# Mutating a minibinder against an Ssb-like OB fold protein

The target is the single-stranded DNA binding protein Ssb-like OB fold domain-containing protein from Mucoraceae.

Target sequence: MLTISHLNPDQFRIDLQVQVVELIVSLETKHEQSGATIHIYEYLVGDETGCIVLNTKSELQIDSVYDIKHAYTETVEGYLRLYATDIELSSAKQLNAINTQNNRSAILLARKLY

Starting binder sequence: GVQLDARFSSGTTLRIRFHSKNKGRVLQAARRILRELAALIDANDVDVEFSRFDEETGEPTVLSTLPLKISPVVARRIFRFFESEYAKQ

A model of the two together, with the target as the first chain:
Amino acid sequence: MLTISHLNPDQFRIDLQVQVVELIVSLETKHEQSGATIHIYEYLVGDETGCIVLNTKSELQIDSVYDIKHAYTETVEGYLRLYATDIELSSAKQLNAINTQNNRSAILLARKLY
Amino acid sequence: GVQLDARFSSGTTLRIRFHSKNKGRVLQAARRILRELAALIDANDVDVEFSRFDEETGEPTVLSTLPLKISPVVARRIFRFFESEYAKQ
């Protein structure tokens, strides 16, 4: 199981445990002809080593702890993000102190912008 | 928070809500989302509506409506509009 401080660009099959810090963005898109609606959420999630933006279709509870499996990272406009679909509520009620100072998604990784 | 609604000529609609009270997180997300939107959508006429919404009730108040073709230039103008509206909080 990895920690947030160990996350790097283009990493795959990531298993980690995180606590949800806040909802940043919710997105809803609907195709008129099919009537299909897609919801996408971005949360700030954290552990004791840092925090990162999680993009997921799953609606999560703020302050709850989740076990994430088979996640991957991607860099968008030079900023790191975590993507996950396999997210389950953890039996852990709370992680230790969440480190919001080490935000992995706030660091500009400029090499990909060339 | 602030809300963006877009209606594309294809009939696809998009609603984006920014929930965070941290201005920096909102502006970073807005910049990224609008740039990704511009990169995914070719030359279409797009009606864009900006609203403020109440997190508890979900009730929106429309702030501005623009008939736009989404481009990097337009995305930057939309970003500055969001920045201005958040500065009023």

All structures and binding outcomes here are computational predictions, and none has been measured.

## Q28V and A29L

In the binder's first helix, Gln28 hydrogen-bonds to the backbone of target Ser105, and Ala29 grazes target Ile24. Are Q28V and A29L worth making?

Probably not, since binding is predicted to fall. The starting design remains the reference, the best design so far. Val28 rests against target Tyr79 and Leu29 against target Val25 and Glu42, while binder Arg32 loses its salt bridge to that glutamate. The bulkier leucine may be crowding the charged pair.

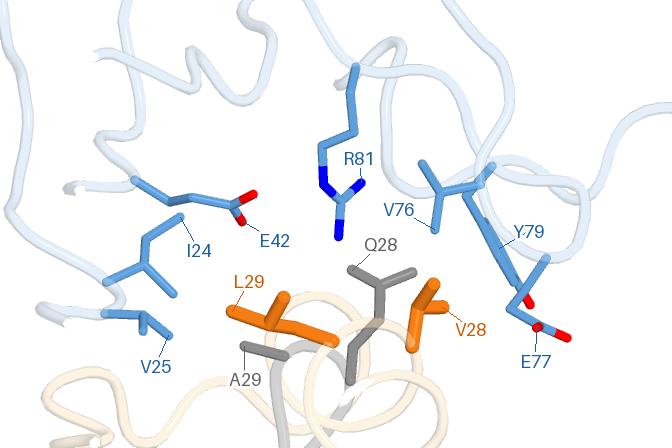
Q28V and A29L, with old side chains gray, new ones orange, and target residues including Val25, Glu42 and Tyr79 blue. Here and below, any dashes link polar atoms that lie close in one sampled model; the text counts only contacts that most of the models share.

## T13Q

Thr13, in the binder's second strand, makes backbone hydrogen bonds with target Thr29 and Lys30. Does T13Q retain, exceed or fall short of the reference's binding?

It is predicted to retain it, and the reference stays. Gln13 keeps only the Lys30 bond, which joins two backbones and probably depends little on the side chain.

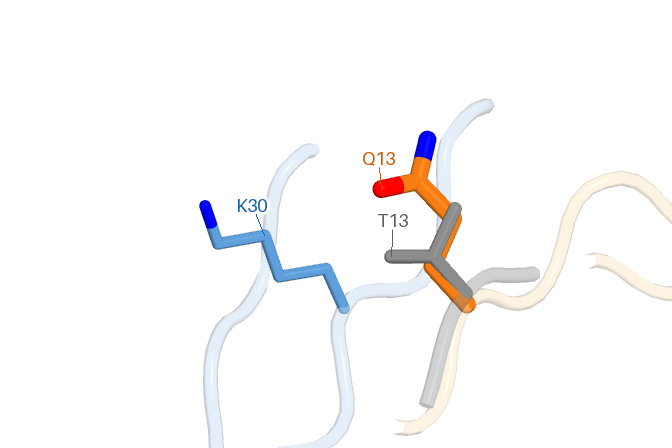
T13Q beside target Lys30.

## R17P, Q28R and I33S

Binder Arg17 pairs backbones with target Ser26. On the helix, Gln28 bonds to target Ser105 and Ile33 leans on target Val25. Would R17P, Q28R and I33S be a step backward?

Yes, predicted binding worsens sharply, and no reliable bound arrangement emerges. Proline lacks the amide hydrogen used in strand pairing, and serine gives up nonpolar bulk, but the three effects cannot be separated.

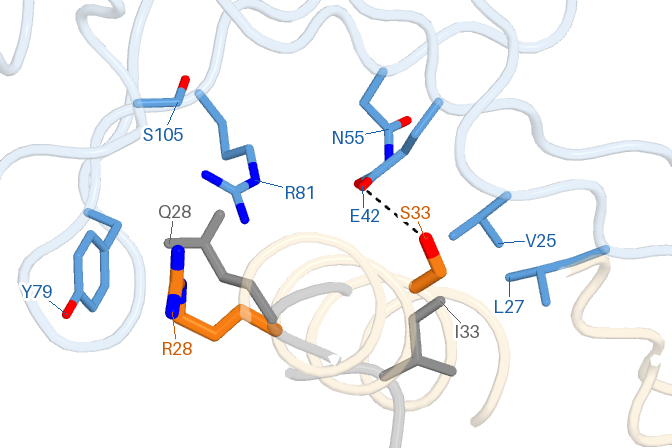
Q28R and I33S with target residues including Val25, Leu27 and Ser105.

## F18Q

Phe18, on the binder's second strand, lies against target Val25. Had the binder carried F18Q, would it hold on more firmly?

No, far less firmly, by prediction. Gln18 only brushes target Ile24 and Val25, and binder Ser20 loses its hydrogen bond to target Glu22. This lone mutation suggests that the large nonpolar ring both covers the valine and positions the following loop.

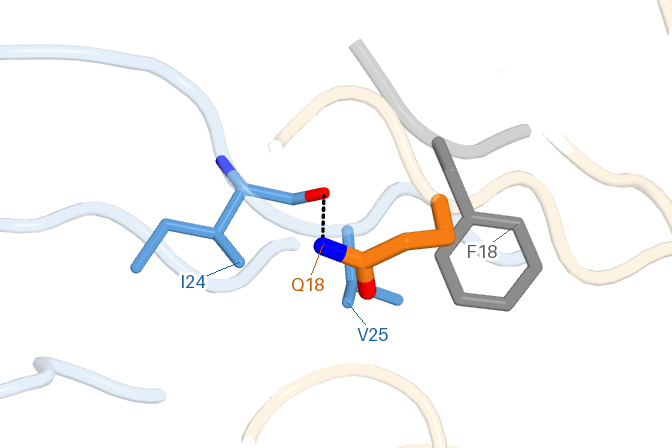
F18Q beside target Ile24 and Val25.

## G11N and S20D

Binder Gly11 skims target Lys30 and Glu32, while loop residue Ser20 hydrogen-bonds to target Glu22 and touches target Ile24. Do G11N and S20D weaken or strengthen binding?

They greatly weaken predicted binding. Asn11 adds a backbone bond with target Glu32, but Asp20 loses the serine's contacts and puts a negative charge beside target Glu22. Repulsion plausibly outweighs the added bond.

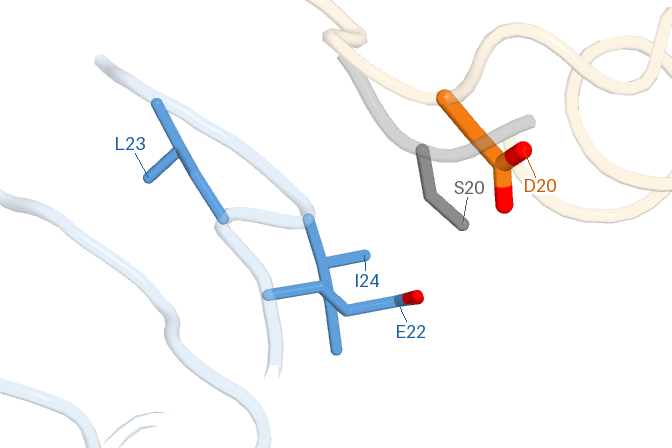
S20D near target Glu22, Leu23 and Ile24.

## G11R, R17L and F18S

Along the binder's strand, Gly11 hardly reaches the target, Arg17 pairs with target Ser26, and Phe18 covers target Val25. Is it worth trying G11R, R17L and F18S?

Probably not, as binding is expected to fall steeply. The variant cannot be placed on the target with confidence. Losing the phenylalanine is a reasonable suspect given F18Q, though the other mutations may contribute.

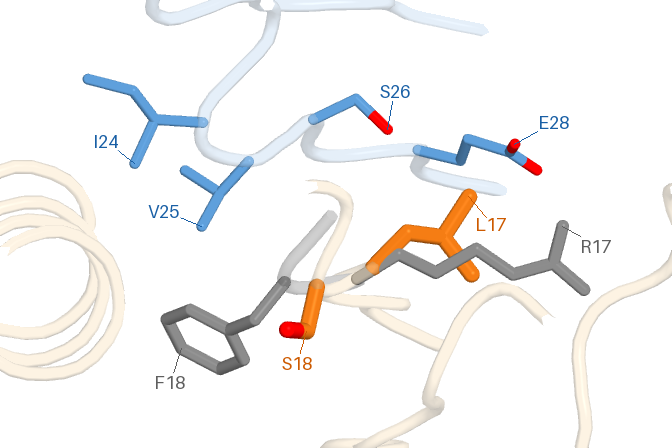
R17L and F18S with target Ile24, Val25, Ser26 and Glu28.

## G11R and S20M

Binder Gly11 sits at the fringe by target Glu32, and Ser20 engages target Glu22 and Ile24. Does a variant with G11R and S20M match, beat or trail the reference?

It trails in predicted binding. Arg11 lies against target Glu32 and bonds to its backbone, but Met20 finds no lasting contact. Methionine is uncharged, so losing the small hydroxyl side chain may be costly even without repulsion.

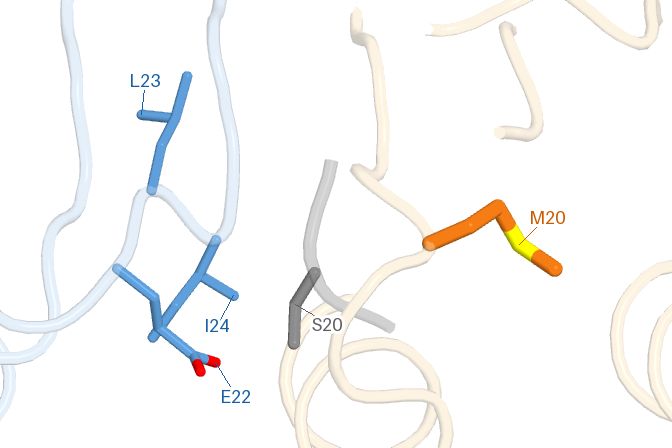
S20M near target Glu22, Leu23 and Ile24.

## L14M, H19R and E36R

Binder Leu14 touches target Leu27, and Glu36 grazes target Val76. Loop residue His19 spans target Leu23 through Ser26, hydrogen-bonding to Ile24 and Ser26. Would L14M, H19R and E36R set the binder back?

Yes, modelled binding is far worse. No trustworthy complex is available to explain why. Arginine may fit poorly on the largely nonpolar patch under binder position 19, but that is conjecture.

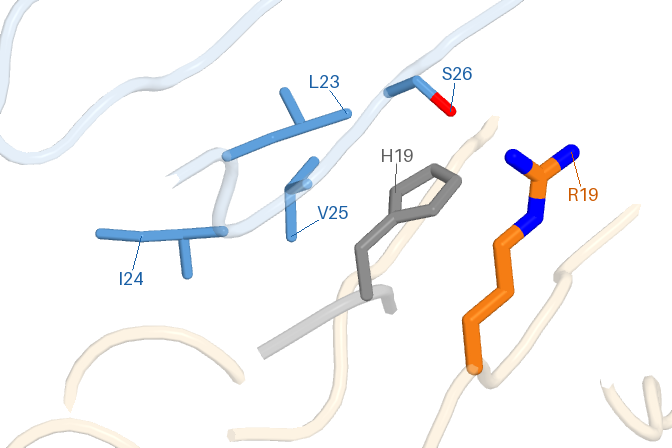
H19R, laid onto the reference's pose, beside target Leu23 through Ser26.

## G11R, F18I and R32K

Binder Gly11 is peripheral, and Phe18 covers target Val25. Helix residue Arg32 forms a salt bridge with target Glu42 and touches target Val76, close to the like charge of target Arg81. With G11R, F18I and R32K, would the grip be firmer?

No, it is predicted to be far looser, and the binder's placement is uncertain. Branched isoleucine may be a poor substitute for a flat ring, although its effect is not isolated.

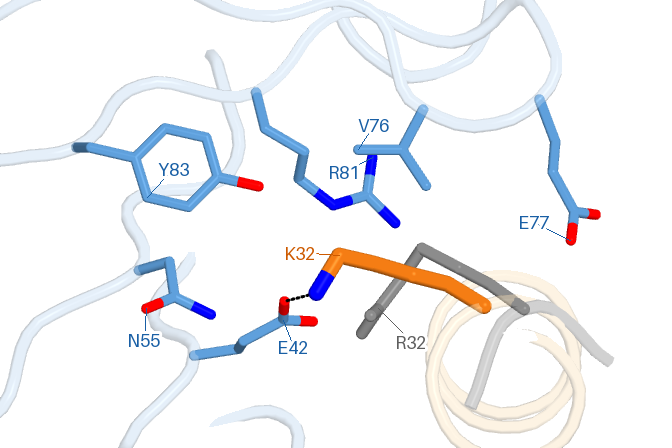
R32K with target residues including Glu42, Val76 and Arg81.

## L37Q

Leu37, in the binder's first helix, has no persistent contact with the target. Does L37Q weaken or strengthen binding?

It strengthens predicted binding greatly, and this variant becomes the reference. Gln37 makes no persistent contact either, while binder Thr13 loses its bond to target Thr29 and binder His19 its packing against target Ser26. The contacts do not explain the gain.

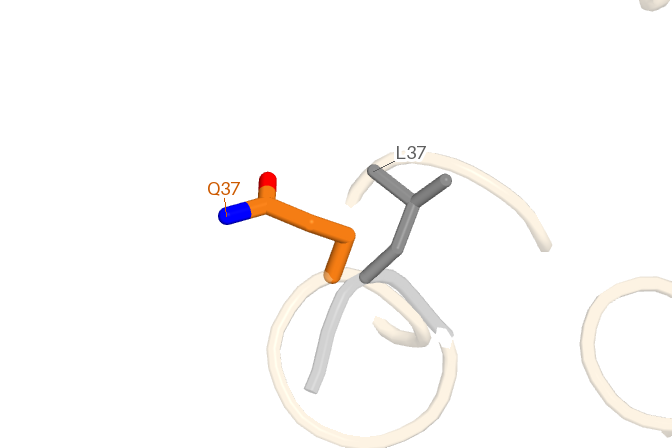
L37Q, with no target residue close enough to draw.

## G11A, T12S and E36D

Binder Gly11 and Thr12 lightly touch the target stretch from Thr29 to Glu32. Binder Glu36 now rests on target Val76 and forms a salt bridge with target Arg81. Are G11A, T12S and E36D worthwhile?

Probably not, because computed binding drops. Ala11 packs and pairs backbones with target Glu32, and Ser12 hydrogen-bonds to target His31. The shorter Asp36 keeps the bridge but leaves the valine. With packing also gained elsewhere, the contacts offer no clear cause.

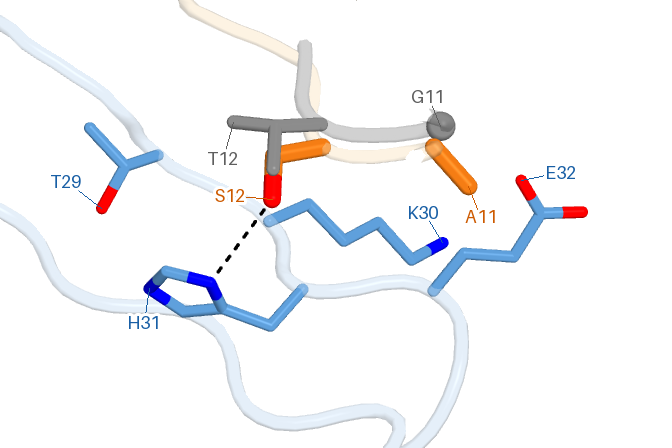
T12S and G11A beside target Thr29 through Glu32.

## A6L and E36R

Ala6, in the binder's first strand, makes no regular target contact, while Glu36 meets target Val76 and Arg81. Do A6L and E36R leave binding level with the reference, above it or below it?

Above it, by prediction, so both are carried forward. Leu6 stays off the target, and Arg36 only brushes target Val76 and Tyr83. Binder Gly11 gains a backbone bond with target Glu32 and binder Ile33 reaches target Leu27, though Gln28 releases target Ser105. The binder may be settling differently, through either mutation.

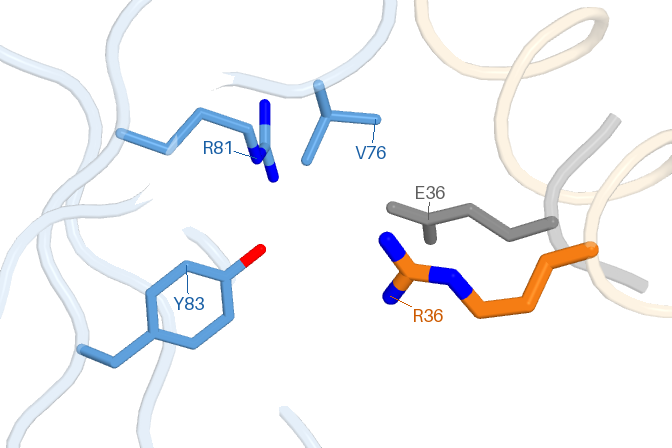
E36R near target Val76, Arg81 and Tyr83.

## H19Y and I70G

Binder His19 touches target Leu23 and Val25 and hydrogen-bonds to target Ile24 and Ser26. Ile70, in another binder loop, has no stable target contact. Would H19Y and I70G be a step backward?

No, the prediction is more like standing still, and neither is kept. Tyr19 preserves the packing and the backbone bond to target Ile24 but drops the Ser26 bond, suggesting that a ring matters more than that bond.

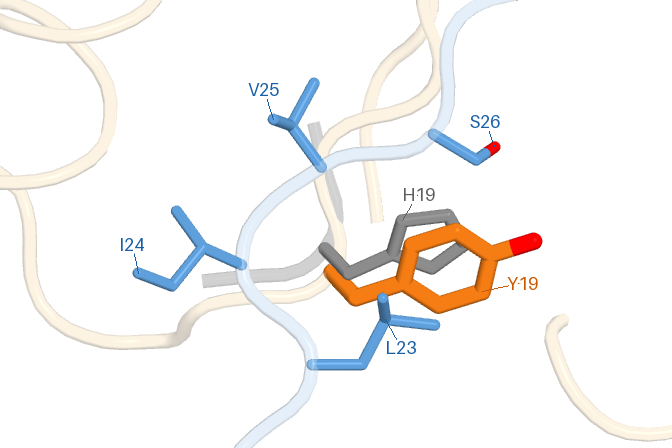
H19Y beside target Leu23 through Ser26.

## F8L, H19Y and R32S

Phe8, in the binder's first strand, lies off the interface, and His19 covers target Leu23 and Val25. Binder Arg32 bridges to target Glu42 but sits near target Arg81. Had the binder carried F8L, H19Y and R32S, would it hold more firmly?

Yes, a firmer hold is predicted, and all three enter the reference. Tyr19 packs as before. Ser32 gives up the bridge and hydrogen-bonds to target Arg81, as does binder Gln28, which also reaches target Tyr79. Relief of repulsion between the arginines is plausible, though R32S is never tested alone.

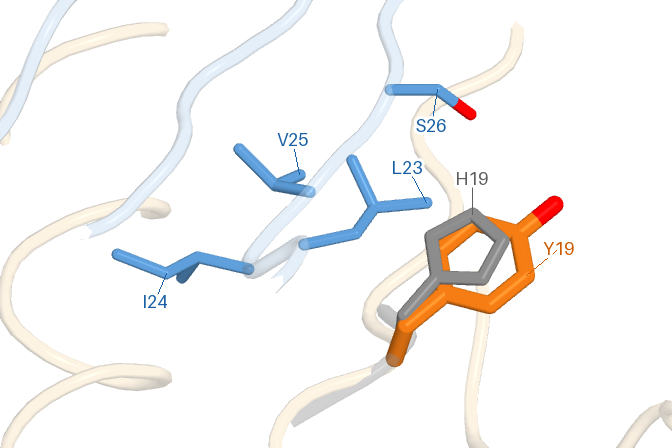
H19Y with target Leu23, Ile24, Val25 and Ser26.

## K21I and Q28V

Binder loop residue Lys21 grazes target Glu22, while Gln28 engages target Tyr79, Arg81 and Ser105. Do K21I and Q28V weaken or strengthen binding?

Neither, as predicted binding is steady, and the reference stands. Ile21 remains marginal, and Val28 keeps only target Tyr79. A new salt bridge from binder Arg31 to target Glu77 may offset the lost hydrogen bonds.

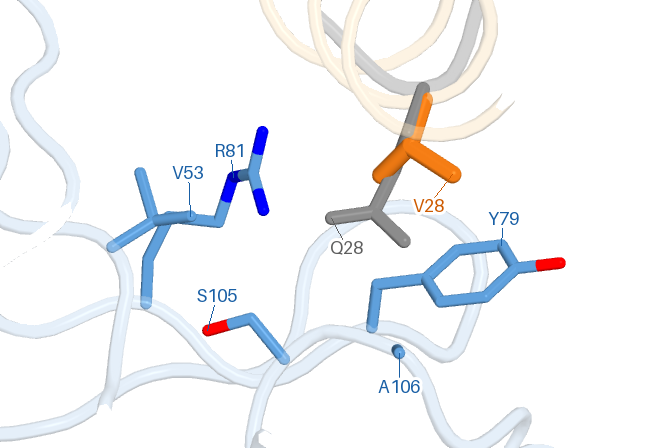
Q28V with target residues including Tyr79, Arg81 and Ser105.

## L14E, R35K and Q37V

Binder Leu14 lies against target Leu27 and Thr29, and Gln37 now touches that same target leucine. Binder Arg35 meets target Val76 and forms a salt bridge with target Glu77. Would L14E, R35K and Q37V pay off?

Probably not, with a large loss of binding expected. Glu14 hydrogen-bonds to target Thr29, but both it and Val37 lose target Leu27, and Lys35 loses the bridge. Placing a charge by a nonpolar patch may be part of the cost.

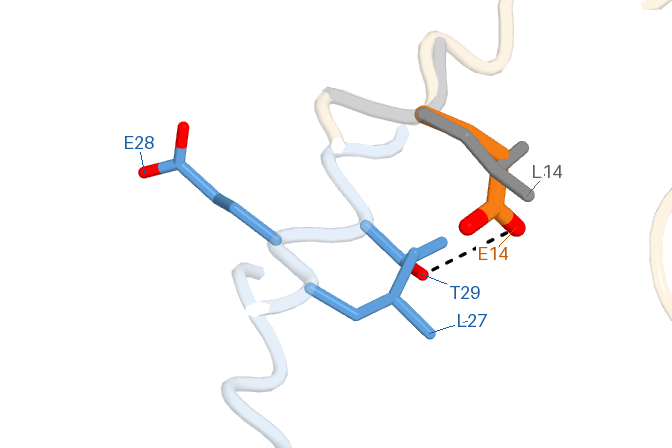
L14E beside target Leu27, Glu28 and Thr29.

## K23R, R31K and R36E

On the binder's helix, Lys23 has no lasting target contact and Arg31 touches target Glu77. Arg36 forms a salt bridge with target Glu74 and contacts target Val76 and Tyr83. Does the K23R, R31K and R36E variant retain, exceed or fall short of the reference's binding?

It retains it in the prediction and is not adopted. Arg23 and Lys31 behave like their predecessors. Glu36 bridges to target Arg81 but approaches target Glu42 and Glu74, so this mixed patch seems to offer either charge a partner.

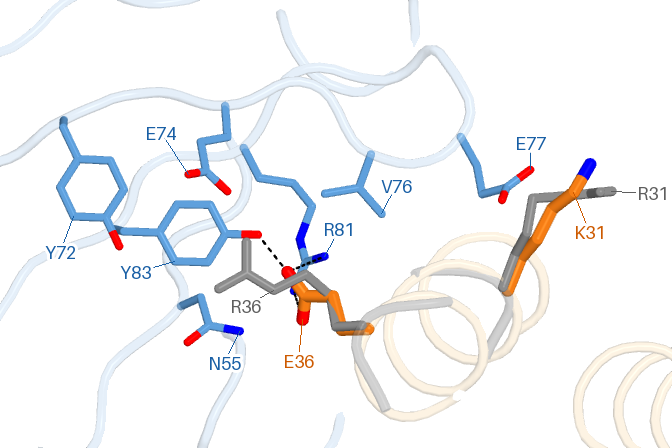
R36E and R31K with target residues including Glu74, Glu77 and Arg81.

## S20E, R31E and I33N

Binder Ser20 bonds to target Glu22 and Ile24, Arg31 touches target Glu77, and Ile33 covers target Val25 and Leu27. Would S20E, R31E and I33N lose ground?

Yes, predicted binding worsens greatly. Neither new glutamate holds a contact, perhaps because the target's acids repel them. Asn33 trades nonpolar packing for a hydrogen bond to target Glu42, which may add to the loss.

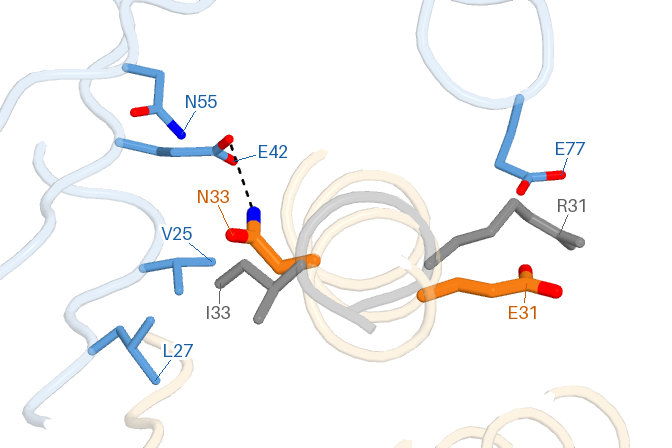
I33N and R31E with target residues including Val25, Leu27, Glu42 and Glu77.

## What this target wants from a binder

The highest-ranked variant carries A6L, F8L, H19Y, R32S, E36R and L37Q, and is predicted to bind far better than the start, with a confidently modelled interface.

Its sequence: GVQLDLRLSSGTTLRIRFYSKNKGRVLQAARSILRRQAALIDANDVDVEFSRFDEETGEPTVLSTLPLKISPVVARRIFRFFESEYAKQ

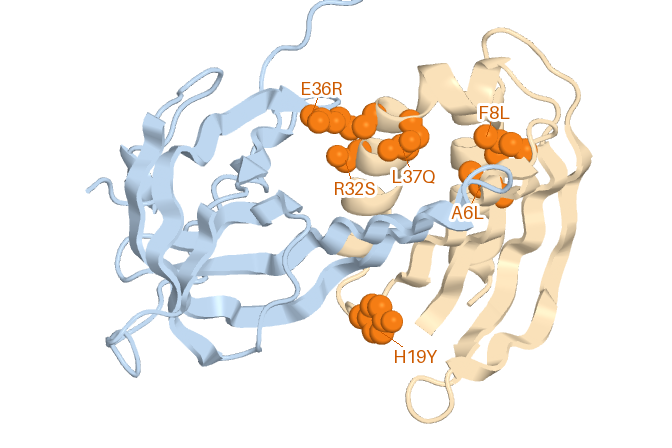
The whole final complex, with the target pale blue, the binder pale orange, and side chains that differ from the start as orange spheres.

The predictions favor a binder strand and loop that pair backbones with the target from Ile24 to Lys30. They favor nonpolar cover for target Val25 and Leu27 from binder Leu14, Ile33 and especially Phe18, the only one of these tested alone. In the binder loop, they favor a histidine or tyrosine ring at 19 and a small hydrogen-bonding serine at 20.

On the binder's helix, glutamine is strongly preferred to leucine at 37, for unclear reasons. The favored design sets Arg25 and Arg35 against target Glu22 and Glu77, and a small polar Ser32 beside target Arg81. Binder positions 13, 28 and 36 appear more tolerant.

The predictions argue against replacing Phe18 and, less certainly because those mutations come in groups, against proline in the pairing strand, polar residues at binder positions 14 and 33, and acids facing target Glu22 or Glu77.